An arginine projected from one of the helices at the binding site, a long, charged side chain among small alanines and threonines. The target was a LysR family transcriptional regulator from Trinickia terrae, possibly a single domain of it, and the binder was a nanobody. Every structure and outcome described here was predicted by computation, and none was measured.

Target: MTSTGCTPTVQLKIKLGPHALIGPGKIALLEAIQATGSISAASRATTMSYRKTRDLLEALNATFNAPVVMATKGGSKYGGTTLTPLGEMLVERYRDIEAASNRAAESALSDLLSSFISQASSD

Starting nanobody: QVQLVESGGGLVQSGDSLRLSCTASGRTSGITYMGWYRQAPGKRRELVADIIGDDDPGYADSVKGRFTISRDNTKDTVYLQMNSLKPEDTAVYYCNAFDSGRDRLYWGKGTQVTVSS

Structure prediction before any mutation:
Amino acid sequence: MTSTGCTPTVQLKIKLGPHALIGPGKIALLEAIQATGSISAASRATTMSYRKTRDLLEALNATFNAPVVMATKGGSKYGGTTLTPLGEMLVERYRDIEAASNRAAESALSDLLSSFISQASSD
Amino acid sequence: QVQLVESGGGLVQSGDSLRLSCTASGRTSGITYMGWYRQAPGKRRELVADIIGDDDPGYADSVKGRFTISRDNTKDTVYLQMNSLKPEDTAVYYCNAFDSGRDRLYWGKGTQVTVSS
């Protein structure tokens, strides 16, 4: 096999309540805003449309009934954007849970991969 | 997951050129975006140049016409050619990459560029 992109991992969607779902796409958007300093640039970095970017931010704001992004003084003439303390906490805690989950699953994922490779190879 | 290693930084004089490189290793097949950012002492980190795929570059106004970003898809390496360097370009330069398959942004540790007058 020439492809090496088959390493198993855990992908997380965190449900905090019936209408509170946080997945990797929303977190990646927050990280991109933090990195780029603007919603427009984050849209480019994540290859999401500007409309989808705005929809995801509105969904996050609605989930917590609080803003996840805020304007900065150090931005361009249009104003820059960064994360609020809530936005920062969401990114930090999501990545903490993701890392812990992958560590906890490491042995089981290795077993599953070995079983998969063994079946594919013997055929 | 993905590790990014920058190289090519150093101390140069005003008007000189440098070429930075950043190589991604690990599970790189989902990388759709790579970029260069910089942070000078006492300033916020700012975008310098980025590229989607290997043919959609973007530049900050302050570096347009002087800097060129390019990407070698076969090596998962992005380059930043920096010409006509000015003291104002002095900063730590960071590479990042976005993996669209995992919705994850990765950062390098940075490389120092110092431009003396």

Residues were numbered sequentially along each chain, not by an antibody scheme. That arginine, target R44, was met by D50, I52 and D56 of the nanobody's CDR2. CDR3 lay against target P24, A28, T46, R95 and E98, while framework Y37 and W107 rested on target T36 and A35, respectively. Each mutant was made from, and compared with, the best design so far, called the working design. All edited positions belong to the nanobody.

The first mutant changed L to F at position 105 in CDR3, where the leucine only grazed target E31, A32 and A35. Computed binding went up sharply, and this became the working design. The phenylalanine packed against target E31, A32 and A45, and nanobody Y37 gained contact with target A35. The larger ring probably filled space left open by the small alanines.

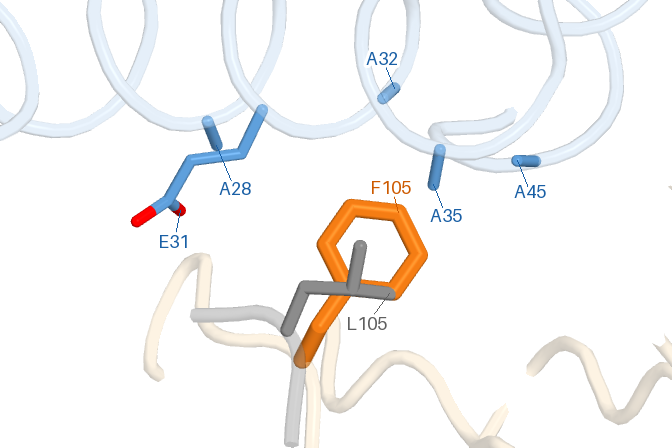
L to F at position 105 near target E31, A32 and A45, with the old side chain gray, the new one orange and the target blue. Each close-up shows one of several predicted models, with close polar atoms joined by dashes; only those that persist from model to model count as bonds in the text.

The next mutant combined P to T at position 57 in CDR2 with D to K at position 103 in CDR3. The proline brushed target R44; the aspartate lay on target P24 and hydrogen-bonded through its backbone to R95. The calculation favored the pair, and both were kept. The contacts stayed the same and did not explain the gain.

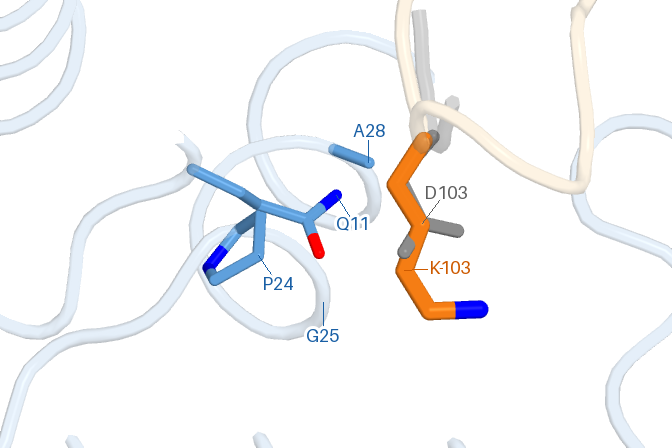
D to K at position 103, near target P24 and G25.

D to S at position 55 was then joined with G to F at position 101 and R to Y at position 102. The aspartate had no lasting contact, the glycine skimmed target Q11, and the arginine's backbone bonded to Q11. This mutant ranked higher and became the working design. Y102 kept that bond, added one to the backbone of target T7 and packed on T9. F101 lightly touched target C6 and Q11, and S55 stayed clear. Closer contact with this target loop may have helped, though no edit was isolated.

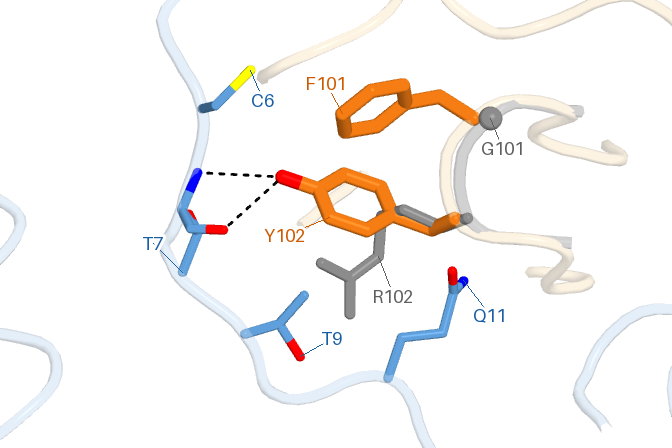
R to Y at position 102 and G to F at position 101, beside target C6, T7, T9 and Q11.

In CDR2, I to D at position 52 accompanied G to Y at position 58. The isoleucine packed on target R44, which the glycine hardly reached. Computed binding fell steeply, and the edits were dropped. Y58 leaned on R44, but D52 made no steady contact, and nanobody D56 lost its salt bridge and backbone bond to the arginine. Either lost nonpolar packing or crowding by the tyrosine could have been responsible.

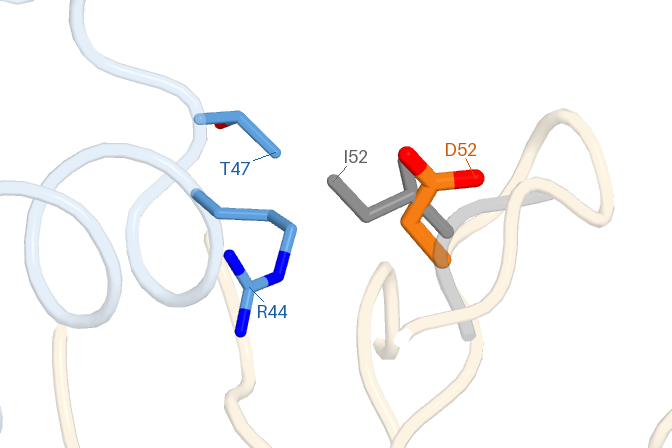
I to D at position 52, with target R44 and T47.

Another mutant paired S to A at position 29 in CDR1 with R to G at position 104 in CDR3. The serine grazed target T4, and the arginine formed a salt bridge with target E98 despite lying near the positive R95. The calculation strongly disfavored it. A29 lost contact, and G104 only brushed target E31 and R95. The missing salt bridge and a more flexible loop were plausible causes.

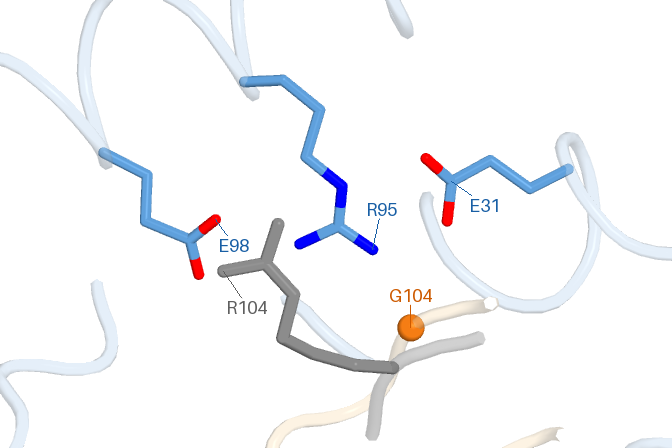
R to G at position 104, with target E31, R95 and E98.

Y to R at position 102 and F to L at position 105 restored two starting residues. The tyrosine had engaged target T7, T9 and Q11, and the phenylalanine E31, A32 and A45. The mutant ranked far lower. R102 retained only the bond to T7, L105 packed only on A32, and nanobody Y37 lost target A35, consistent with the earlier gain from a ring at 105.

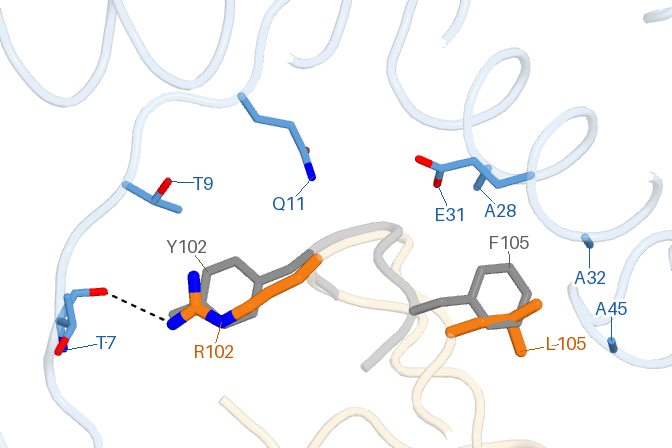
Y to R at position 102 and F to L at position 105, with target T7, T9, Q11, E31, A32 and A45.

In CDR1, R to D at position 27 came with Y to F at position 33. The arginine lay on target G5 and C6 and bonded to the G5 backbone; the tyrosine rested on target A45. Computed binding was essentially unchanged, so the working design stood. D27 kept only faint contact, while F33 packed on R44 and A45. Unless the effects cancelled, neither the arginine nor the hydroxyl mattered much.

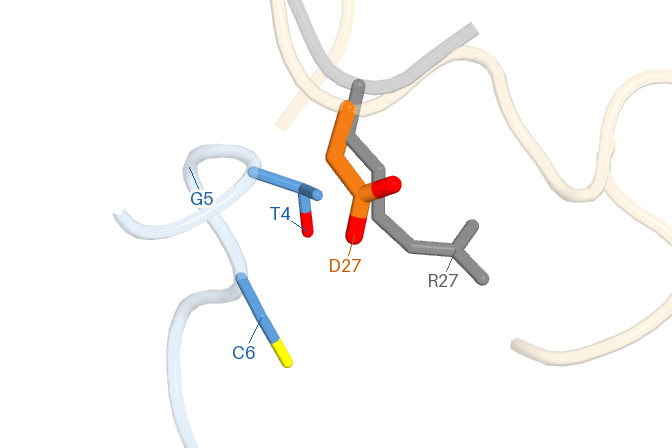
R to D at position 27, near target G5 and C6.

Y to L at position 33 altered the side chain on target A45 by itself. This mutant ranked lower. Leucine still packed on A45, so the contacts offered little explanation, though its branched shape may have fitted less well than a flat ring.

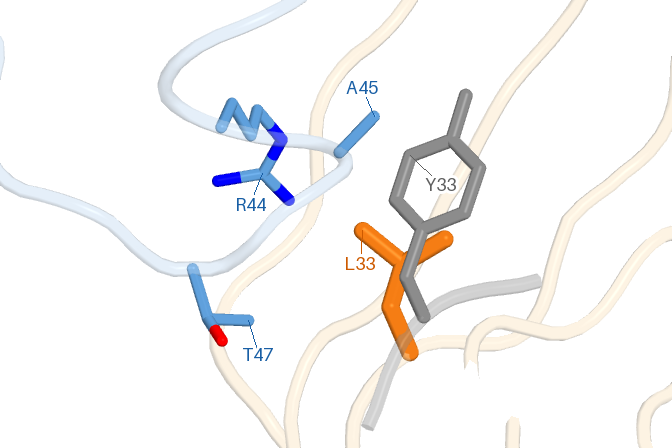
Y to L at position 33, with target R44, A45 and T47.

Y to I at position 33 was next combined with K to A at position 103, replacing residues that touched target A45 and P24, respectively. Computed binding went down by a large margin. Yet I33 reached target R44, A45 and T47, and A103 preserved both the P24 contact and the backbone bond to R95. The contacts did not account for the loss, which could have come from either edit.

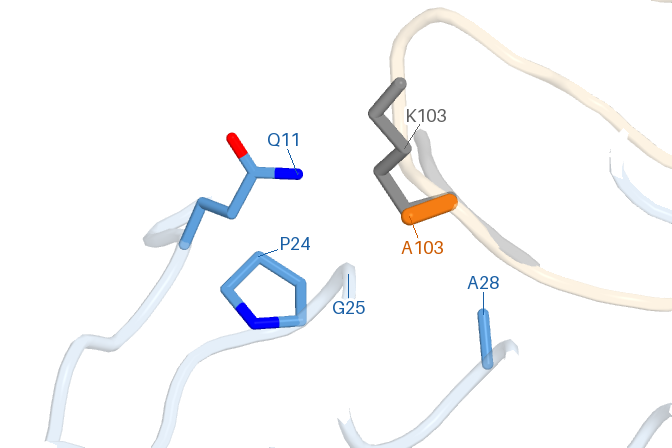
K to A at position 103, near target P24 and G25.

I to V at position 52 shortened a side chain lying against target R44. The mutant ranked about level, and isoleucine was retained. Valine packed on R44 too, suggesting that a smaller nonpolar group sufficed.

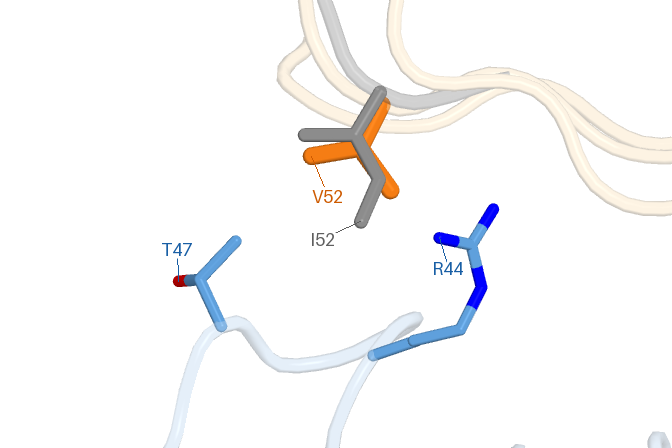
I to V at position 52, with target R44 and T47.

The following mutant carried R to M at position 27 and I to E at position 52, where the old residues contacted target G5 and C6, and target R44, respectively. It was disfavored by the calculation. M27 kept C6 but lost the bond to G5, and E52 only skimmed R44 and T47. As with aspartate, an acid at 52 seemed a poor substitute for nonpolar packing, even beside an arginine, although neither acid was tested alone.

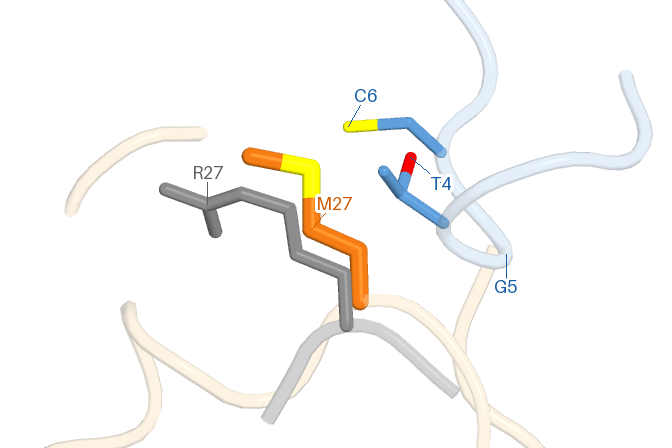
R to M at position 27, near target G5 and C6.

Y to N at position 33 was paired with D to H at position 99 in CDR3. The tyrosine sat on target A45, and the aspartate had no stable contact. Computed binding went up, and the working design took both edits. N33 kept A45 and hydrogen-bonded to the backbone of target R44. Nanobody T32 now bonded to and packed on target T47, and F105 reached target A28. The small amide may have let CDR1 settle closer, but H99, though also without steady contact, could have contributed.

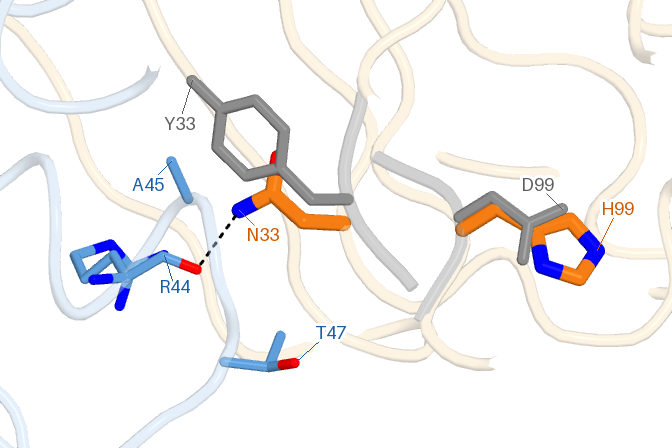
Y to N at position 33 and D to H at position 99, with target R44, A45 and T47.

F to V at position 105 replaced a ring that by then spanned target A28, E31, A32, A45 and T46. On its own, this edit ranked far lower. Valine barely reached A45 and T46, and nanobody T32, N33 and Y37 each lost packing. Like leucine, it was probably too small to fill the space between the helices.

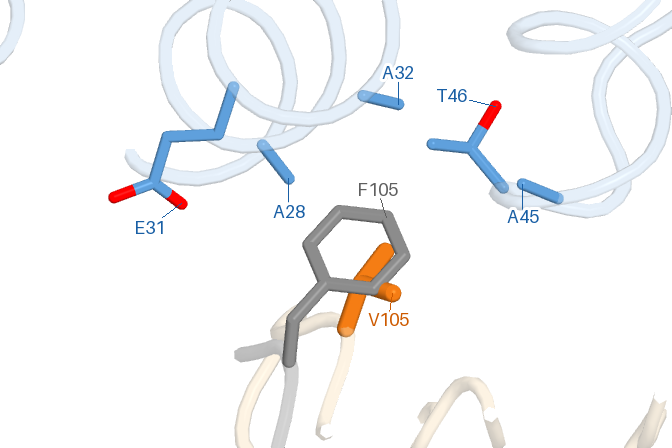
F to V at position 105, with target A28, E31, A32, A45 and T46.

D to E at position 50 was tried with G to Y at position 58. The aspartate formed a salt bridge with target R44, and the glycine just brushed that residue. The calculation heavily disfavored the combination. Y58 packed on R44, but E50 lost the bridge, and nanobody T32 and I52 lost target T47. Both mutants containing Y58 thus lost a salt bridge to R44, hinting at crowding, though the longer acid may also have been misplaced.

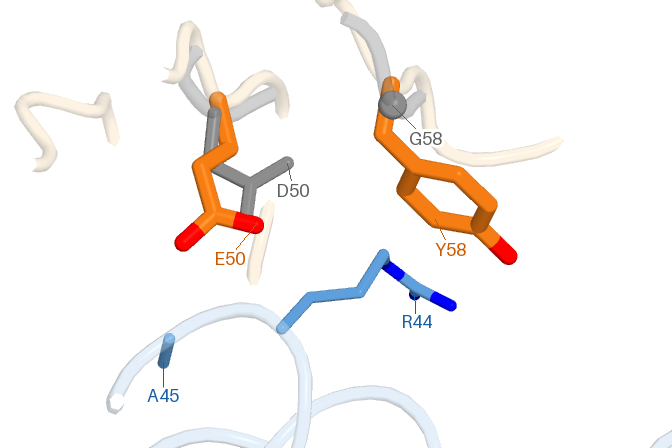
D to E at position 50 and G to Y at position 58, with target R44 and A45.

R to Y at position 27 and Y to K at position 102 replaced residues touching target C6, and target T9 and Q11, respectively. Computed binding held about steady, and neither edit was adopted. Y27 grazed target G5, while K102 gave up T9 but kept the backbone bond to Q11, which needs no particular side chain.

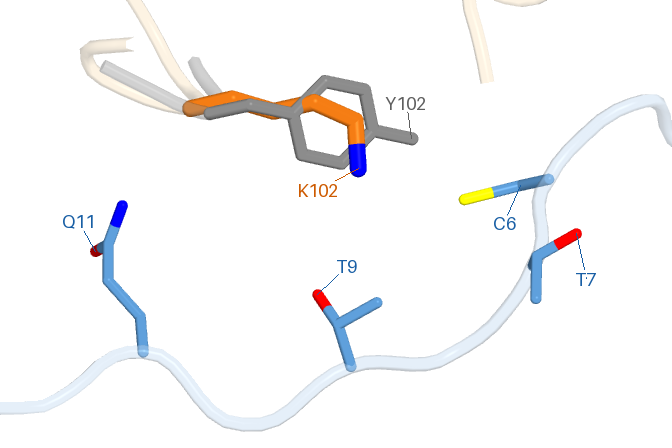
Y to K at position 102, near target T9 and Q11.

R to Y at position 27 was also combined with Y to H at position 102, again altering the contacts with target C6, T9 and Q11. The calculation showed no clear preference, leaving the working design in place. Y27 packed on target G5, and H102 kept only the Q11 bond. Packing on T9 again appeared dispensable.

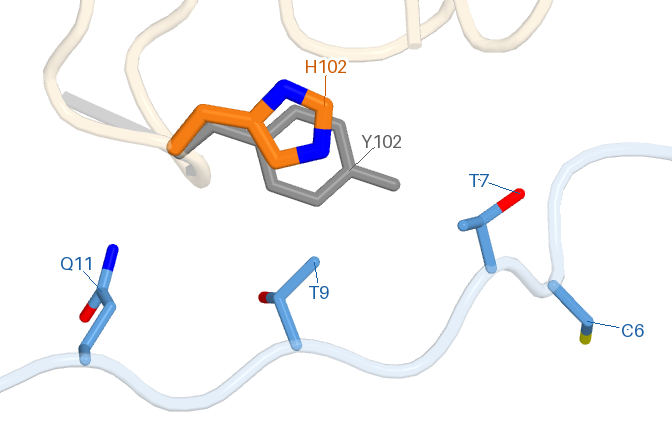
Y to H at position 102, near target T9 and Q11.

R to Y at position 27, beside target C6, then accompanied F to Q at position 98, whose CDR3 ring lay on target A28 and T46. The mutant ranked lower. Y27 packed on target G5 and C6, Q98 kept only T46, and nanobody T32 lost its hold on target T47. Since Y27 had appeared in mutants that ranked level, losing the nonpolar ring was the likelier cause.

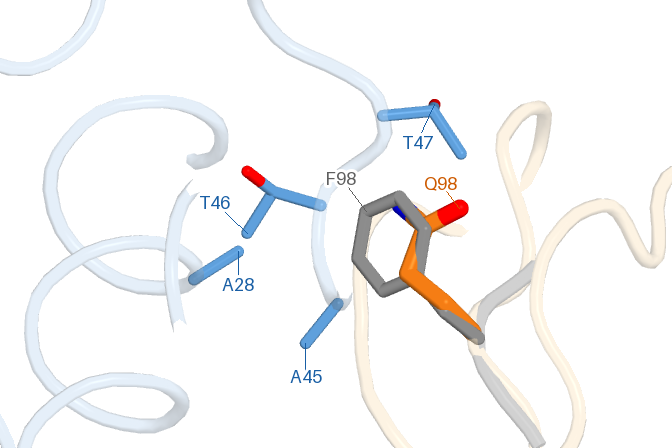
F to Q at position 98, with target A28, T46 and T47.

The best design overall was the working design carrying N33, S55, T57, H99, F101, Y102, K103 and F105. It ranked far higher than the start, and its interface was predicted with confidence.

Final nanobody: QVQLVESGGGLVQSGDSLRLSCTASGRTSGITNMGWYRQAPGKRRELVADIIGDSDTGYADSVKGRFTISRDNTKDTVYLQMNSLKPEDTAVYYCNAFHSFYKRFYWGKGTQVTVSS

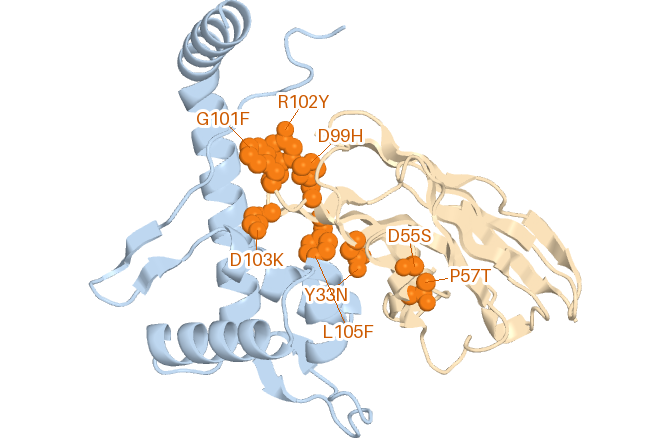
The final complex, with the target pale blue, the nanobody pale orange and side chains that differ from the start as orange spheres.

The predictions most clearly favored a large aromatic side chain at nanobody position 105, covering target A28, E31, A32, A45 and T46. Evidence from combined edits also supported phenylalanine at 98, arginine at 104 to pair with target E98, and a small amide at 33 to bond to the R44 backbone. Target R44 was best served by aspartates at 50 and 56, with isoleucine or valine at 52. Positions 27 and 102 tolerated several side chains, and 102 and 103 bonded through their backbones. The calculation disfavored smaller aliphatic residues at 105 and leucine at 33. It also disfavored, always alongside another edit, acids at 52, glutamate at 50, tyrosine at 58, isoleucine at 33, glutamine at 98, alanine at 103 and glycine at 104.